Client: What does the starting design look like, and how does it sit on its target?

The target, a PUB domain-containing protein from Araneidae: MLDKQSLCRYMGDLISGNDSKVSRTAIETLLTIHRNILYNEKDVHFRAINPDNPNFNEKVWSVVPARMFMKKCGWVPAHNRIFFNSDEALVDIIEILLQYR

The starting design, a 94-residue minibinder: MEDLEEVKKRKEKMKELLALIKKEGVTDEERQKLFEKYKDVIEKQIKVLMKYWGQDPGHLLKILKDGSLEDKETLLRVLIKRSKQMIKEVEAAQ

Structure prediction before any mutation:
Amino acid sequence: MLDKQSLCRYMGDLISGNDSKVSRTAIETLLTIHRNILYNEKDVHFRAINPDNPNFNEKVWSVVPARMFMKKCGWVPAHNRIFFNSDEALVDIIEILLQYR
Amino acid sequence: MEDLEEVKKRKEKMKELLALIKKEGVTDEERQKLFEKYKDVIEKQIKVLMKYWGQDPGHLLKILKDGSLEDKETLLRVLIKRSKQMIKEVEAAQ
Repeated sequence: MLDKQSLCRYMGDLISGNDSKVSRTAIETLLTIHRNILYNEKDVHFRAINPDNPNFNEKVWSVVPARMFMKKCGWVPAHNRIFFNSDEALVDIIEILLQYR
Repeated sequence: MEDLEEVKKRKEKMKELLALIKKEGVTDEERQKLFEKYKDVIEKQIKVLMKYWGQDPGHLLKILKDGSLEDKETLLRVLIKRSKQMIKEVEAAQ
């Protein structure tokens, strides 16, 4: 079951604890990540991310509330990747991201 | 009380809209006009779906009114998926 209250709290922490360019970039990147899954449900490529990718790391993974948001969304580590496999949570996640944009 | 058949009909109309806005050669101005044409169907479905999950529809209604085309398409796809979820849950409870 998705913990929407924690997700909203992390979005609040992201916005209140960071420069607006940092928080806006993180929110837009999170929205793009989840939108890509929504638009391409059969393509598993969009459900796997290397957190050491420089662009993703700079924009999302190194920003603590954004990383915690992704973990709480259900992105789980395996080897050197994180993976998302919950179709039930996807629309809730996107609606929350749209609310904070 | 909302009729499940009306939820299904609005879902199909929203799928028609999605197919129309995705057609090759459609301009952004044409997409805006298509969203306006289907606005009442989408608004009603937002209200029904949000009531089903006990959520305030206001944020989603604002996206439909004032959002970018990108956000409106994202919303449309979200609503189609939520419509399928509600239909599945209601039918399973019968």

Consultant: Binder helix 4 lies across the target's Arg35, Leu38, Tyr39, Val91 and Glu95, while helix 3 meets the target's Leu98 and Gln99. All structures and outcomes here are computed, with no lab measurement behind them. Each round mutates the best binder so far, called the parent.

Client: What does p.Ser68Asn/p.Asp71Gln do?

Consultant: Binder Ser68, in a loop, has no steady contact; Asp71, on helix 4, forms a salt bridge with target Arg101. Predicted affinity is far lower, and no reliable pose emerges. Losing that charge pair is a plausible cause.

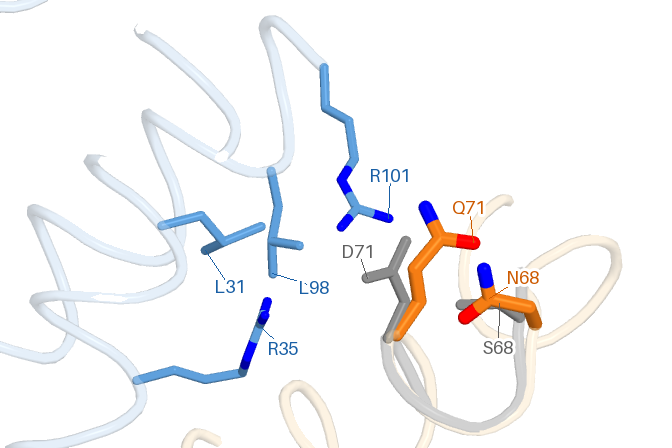
p.Ser68Asn/p.Asp71Gln overlaid on the parent's pose near target Arg35 and Arg101, with old side chains gray, new ones orange and target residues blue. These views use one predicted model apiece and draw its polar contacts as dashes; some don't hold up in repeat predictions, and the text doesn't count them.

Client: And p.Asp71Phe/p.Glu73Leu/p.Arg82His?

Consultant: Alongside Asp71 on helix 4, Glu73 rests against target Tyr39, and Arg82 pairs with target Asp92 and Glu95. The variant is predicted to bind far worse. Its placement is uncertain, but removing salt bridges at both ends of the helix may explain it.

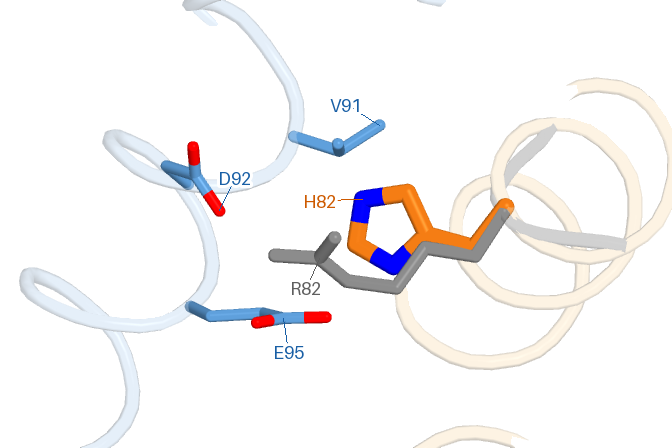
p.Arg82His overlaid on the parent's pose, beside target Val91, Asp92 and Glu95.

Client: What about p.Lys81Arg/p.Lys88Arg?

Consultant: On helix 4, Lys81 pairs with target Glu41 and touches Val91; Lys88 has no lasting contact. This scores below the parent. Arg81 keeps those partners and adds a hydrogen bond to target Leu38's backbone, while binder Leu60 and Arg82 stop packing against Glu95. The contacts leave the decline unexplained.

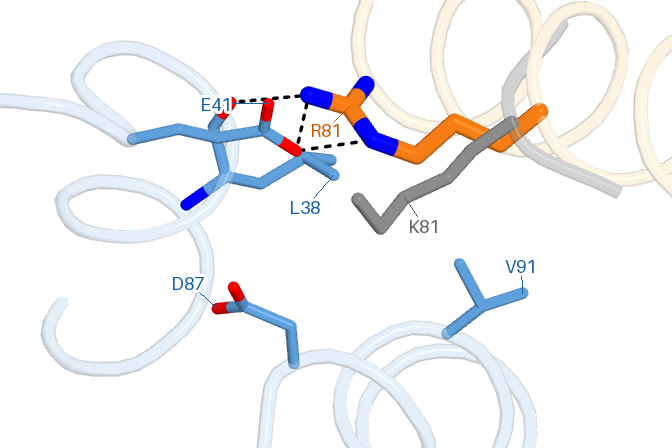
p.Lys81Arg among target Leu38, Glu41, Asp87 and Val91.

Client: How does p.Arg77Val/p.Arg82Trp fare?

Consultant: Binder Arg77, on helix 4, lies against target Leu38 and Tyr39, and Arg82 holds the acidic pair. The change is predicted to be severely damaging, leaving no dependable pose. Tryptophan cannot make arginine's salt bridges, which probably contributes.

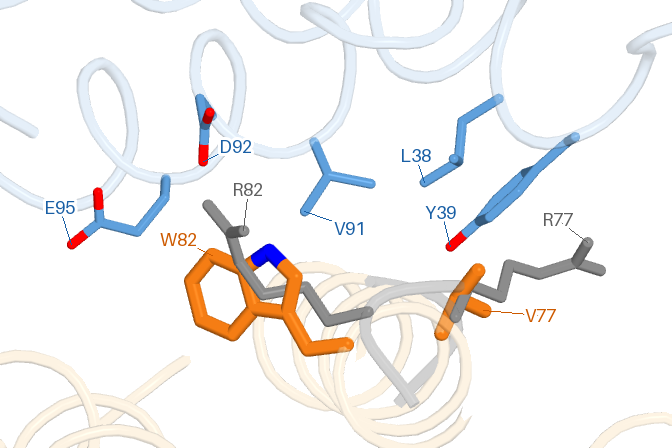
p.Arg77Val/p.Arg82Trp with target Leu38, Tyr39, Asp92 and Glu95.

Client: And p.Asp71Asn/p.Val78Leu/p.Arg82Gln?

Consultant: Between the salt-bridging Asp71 and Arg82, binder Val78 nestles against target Val91, Ile94 and Glu95. Predicted affinity is much lower, with no trustworthy pose. The amides remain polar but lack charge, suggesting polarity alone is insufficient, though leucine might also crowd the interface.

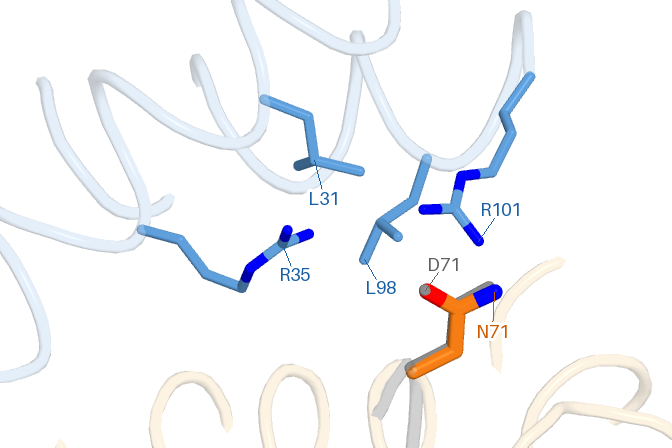
p.Asp71Asn overlaid on the parent's pose near target Arg35 and Arg101.

Client: What happens with p.Met50Lys/p.Glu70Asp/p.Asp71Gln?

Consultant: Met50, on helix 2, grazes target Glu95; on helix 4, Glu70 pairs with target Arg35 and Asp71 with Arg101. The variant scores far below the parent. Lys50 gains a salt bridge to Glu95, but Asp70 hardly reaches Arg35, and Gln71 hydrogen-bonds to Arg101 without pairing charges. Leaving both arginines without those salt bridges may outweigh the gain.

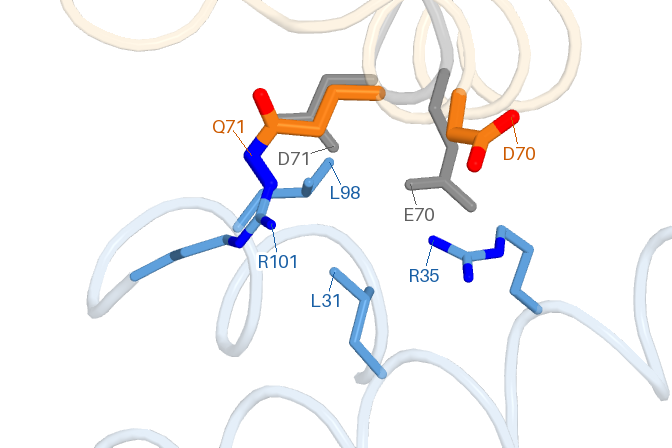
p.Glu70Asp/p.Asp71Gln beside target Arg35 and Arg101.

Client: And p.Arg77Tyr/p.Arg82Asp/p.Gln85Leu?

Consultant: Binder Arg77 covers target Leu38 and Tyr39, Arg82 pairs with Asp92 and Glu95, and Gln85, further along helix 4, has no steady partner. It is predicted to bind much worse. Tyr77 preserves its packing, but Asp82 puts negative charge beside target Glu95. Repulsion could explain why binder His59, Leu60 and Val78 also lose contacts.

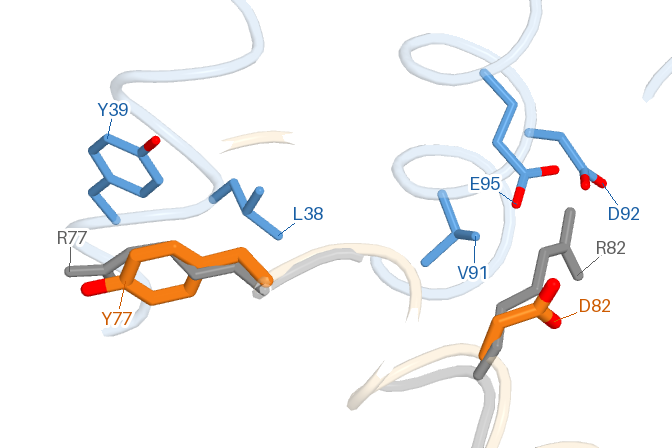
p.Arg77Tyr/p.Arg82Asp facing target Leu38, Tyr39, Asp92 and Glu95.

Client: What of p.Leu60Gln/p.Glu73Asp/p.Arg77His?

Consultant: Leu60, on helix 3, touches target Glu95, while binder Glu73 and Arg77 both meet Tyr39. The set is predicted to be tolerated, scoring about level with the parent, which stays. Gln60 only brushes Glu95, Asp73 hydrogen-bonds to Tyr39, and His77 still covers Leu38 and Tyr39. Position 77 apparently needs packing more than arginine's charge.

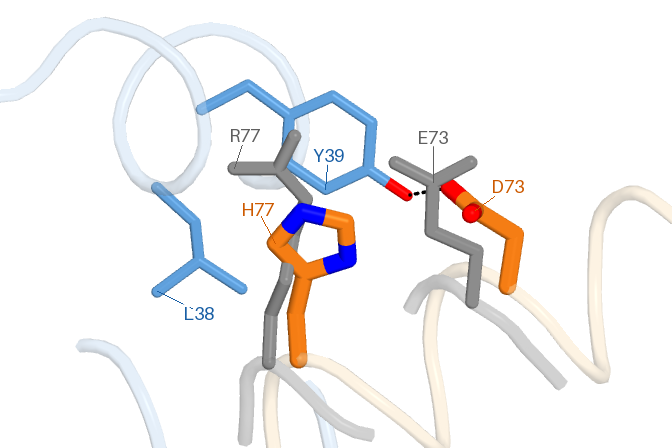
p.Glu73Asp/p.Arg77His against target Leu38 and Tyr39.

Client: And p.Met50Glu/p.Thr74Val/p.Lys81Val?

Consultant: Binder Met50 skims target Glu95, Thr74 on helix 4 hydrogen-bonds to Tyr39 through both side chain and backbone, and Lys81 pairs with Glu41. Predicted affinity is lower. Val74 retains the backbone bond but lacks the hydroxyl, Val81 forfeits the salt bridge, and Glu50 approaches the like-charged Glu95. Any of these could be responsible.

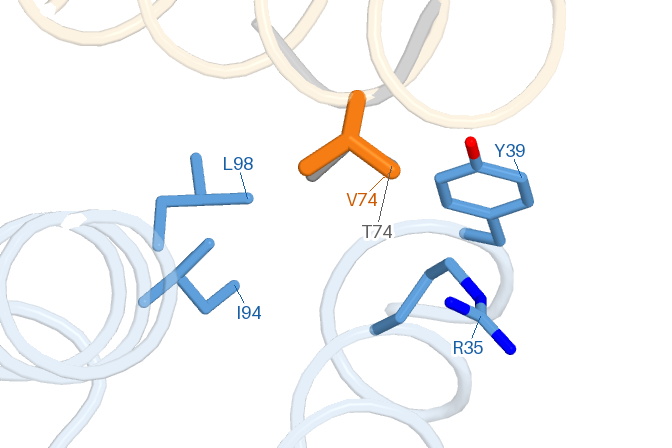
p.Thr74Val among target Arg35, Tyr39, Ile94 and Leu98.

Client: How about p.Glu70Trp/p.Glu73Leu/p.Lys81Phe?

Consultant: The old residues meet target Arg35, Tyr39 and Glu41, respectively. This scores well below the parent and finds no convincing pose. Bulky rings may fit poorly here, and phenylalanine cannot pair with Glu41.

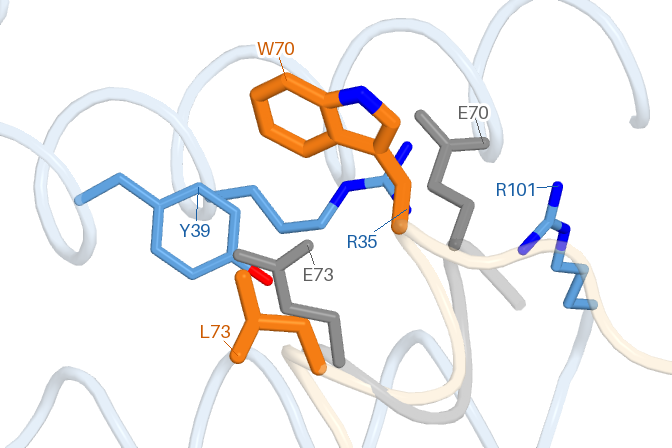
p.Glu70Trp/p.Glu73Leu near target Arg35, Tyr39 and Arg101.

Client: And p.Asp71Leu/p.Val78Ala/p.Arg82Glu?

Consultant: Binder Asp71 and Arg82 supply salt bridges, with Val78 against target Val91 and Ile94 between them. Predicted affinity is far lower, and the pose is unresolved. Presumably leucine abandons target Arg101, alanine leaves a gap, and glutamate repels the acidic pair.

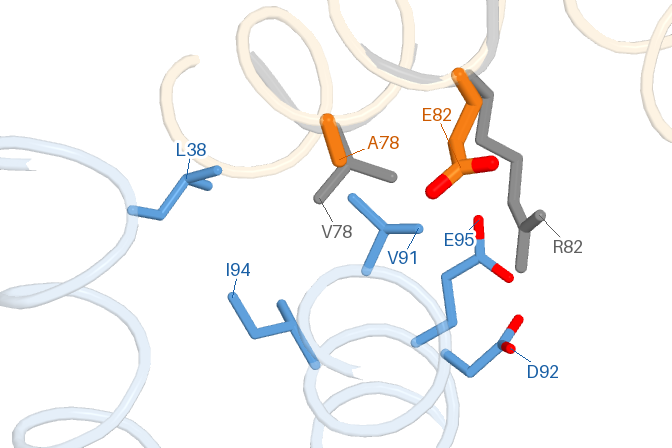
p.Val78Ala/p.Arg82Glu overlaid on the parent's pose by target Val91, Asp92, Ile94 and Glu95.

Client: What follows from p.Glu70Lys/p.Glu73Lys/p.Arg77Glu?

Consultant: Binder Glu70 pairs with target Arg35, and Glu73 and Arg77 lean on Tyr39. These charge reversals are predicted to be very damaging, with no credible pose. Lysines near target Arg35 and Arg101 would likely be repelled.

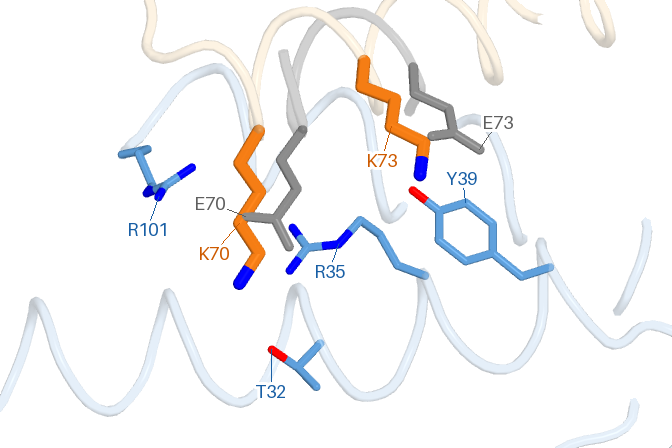
p.Glu70Lys/p.Glu73Lys near target Arg35, Tyr39 and Arg101.

Client: And p.Lys23Arg/p.His59Leu/p.Lys81Arg?

Consultant: Binder Lys23, in a loop, has no steady contact. His59, on helix 3, touches target Leu98 and Gln99 and hydrogen-bonds to the latter's backbone; Lys81 pairs with Glu41. The variant is predicted to bind better and becomes the parent. Leu59 drops the hydrogen bond but keeps the packing, and Arg81 adds target Leu38 while retaining Glu41. Since Arg81 also appeared in a lower-scoring variant, leucine against the nonpolar Leu98 is a tempting explanation, though not an isolated one.

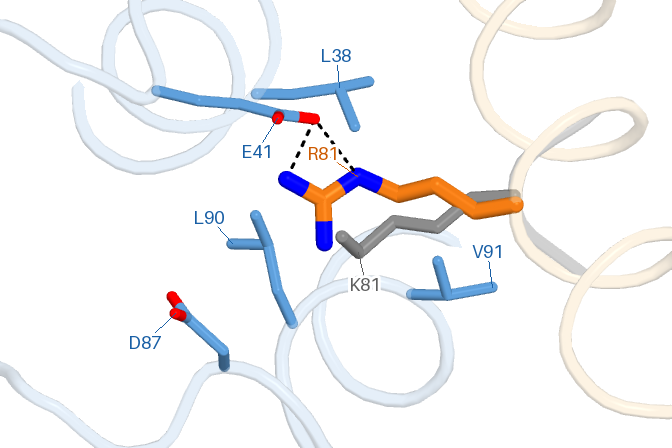
p.Lys81Arg surrounded by target Leu38, Glu41, Asp87 and Val91.

Client: What does p.Glu70Leu/p.Lys88Arg do?

Consultant: Binder Glu70 has its salt bridge to target Arg35, and Lys88 no regular partner. Predicted affinity is higher, so both mutations carry forward. Leu70 lies against Arg35 and its backbone hydrogen-bonds to target Tyr39; Arg88 makes no steady contact. The salt bridge seems dispensable, perhaps because leucine suits the nonpolar stem of arginine.

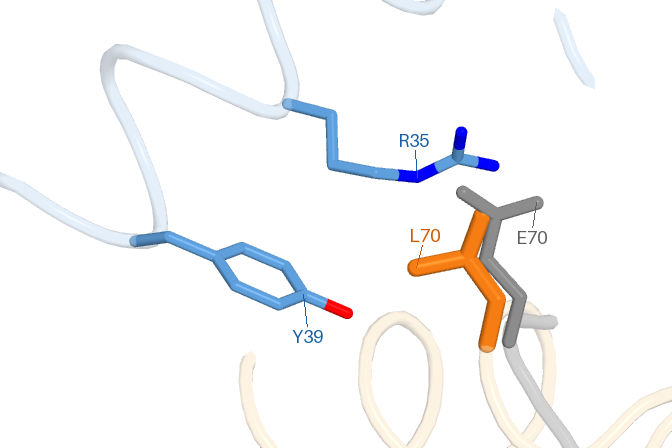
p.Glu70Leu beside target Arg35 and Tyr39.

Client: And p.Met14Leu/p.Phe35Tyr/p.Gln55Lys?

Consultant: Binder Met14 and Phe35, on helices 1 and 2, have no stable target contact, while Gln55, in a loop, grazes target Lys4 and Glu95. This scores above the parent and replaces it. Leu14 and Tyr35 still lack target partners, but Lys55 forms salt bridges with target Asp92 and Glu95. These probably outweigh its nearness to the positive Lys4, although the other mutations could contribute.

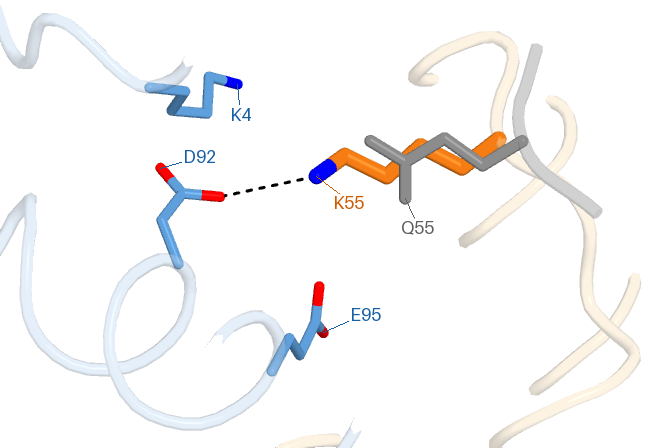
p.Gln55Lys with target Lys4, Asp92 and Glu95.

Client: What about p.Leu70His/p.Asp71Glu/p.Glu73Arg?

Consultant: In this parent, Leu70 touches target Arg35 and Tyr39, Asp71 pairs with both Arg35 and Arg101, and Glu73 meets Tyr39. The variant is predicted to bind far worse, without a settled pose. Glu71 keeps the charge, so its extra length, the lost leucine or a new positive charge near the target's arginines may be to blame.

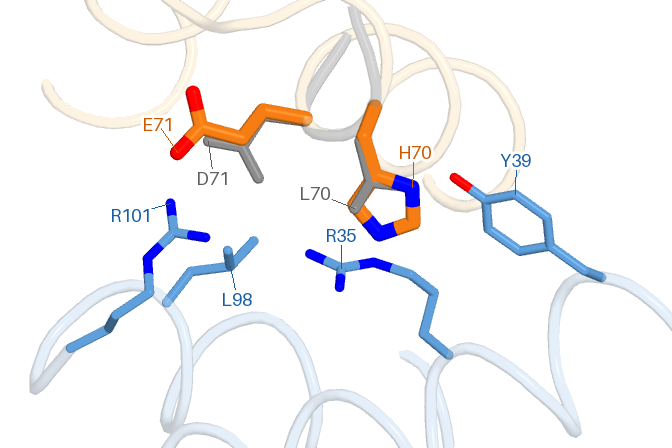
p.Leu70His/p.Asp71Glu overlaid on the parent's pose near target Arg35, Tyr39 and Arg101.

Client: Which design comes out best?

Consultant: The one carrying p.Met14Leu/p.Lys23Arg/p.Phe35Tyr/p.Gln55Lys/p.His59Leu/p.Glu70Leu/p.Lys81Arg/p.Lys88Arg. Its modelled interface is confident, and its predicted affinity is far higher than at the start.

Its sequence: MEDLEEVKKRKEKLKELLALIKREGVTDEERQKLYEKYKDVIEKQIKVLMKYWGKDPGLLLKILKDGSLLDKETLLRVLIRRSKQMIREVEAAQ

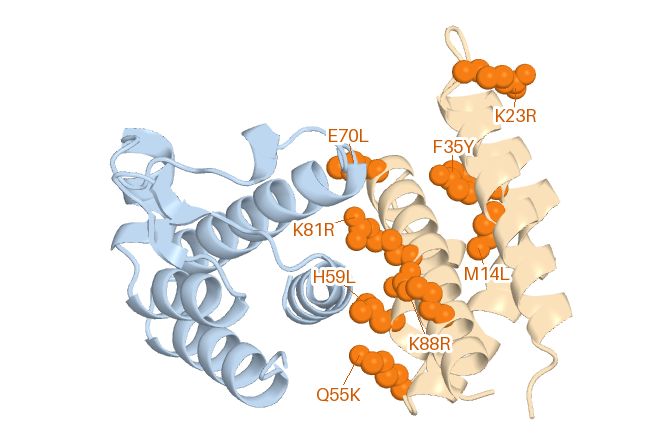
The final complex, target pale blue and binder pale orange, with side chains that differ from the start as orange spheres.

Client: So what does this target want from a binder?

Consultant: The predictions favor complementary charges at each end of helix 4, with close packing between. They favor aspartate at binder position 71 for target Arg35 and Arg101, arginine at 82 and lysine at 55 for target Asp92 and Glu95, and a positive side chain at 81 for target Glu41.

For packing, they favor leucine at binder 59 against target Leu98, leucine at 70 against Arg35 and Tyr39, and valine at 78 against Val91. Threonine at 74 supplies hydrogen bonds, and 77 needs a side chain that covers target Leu38 and Tyr39.

They disfavor replacing binder Asp71 or Arg82, since every variant doing so scores far lower, as well as placing acids beside target Glu95 or positive charges near Arg35. Because the mutations come in groups, each single-position preference remains an inference.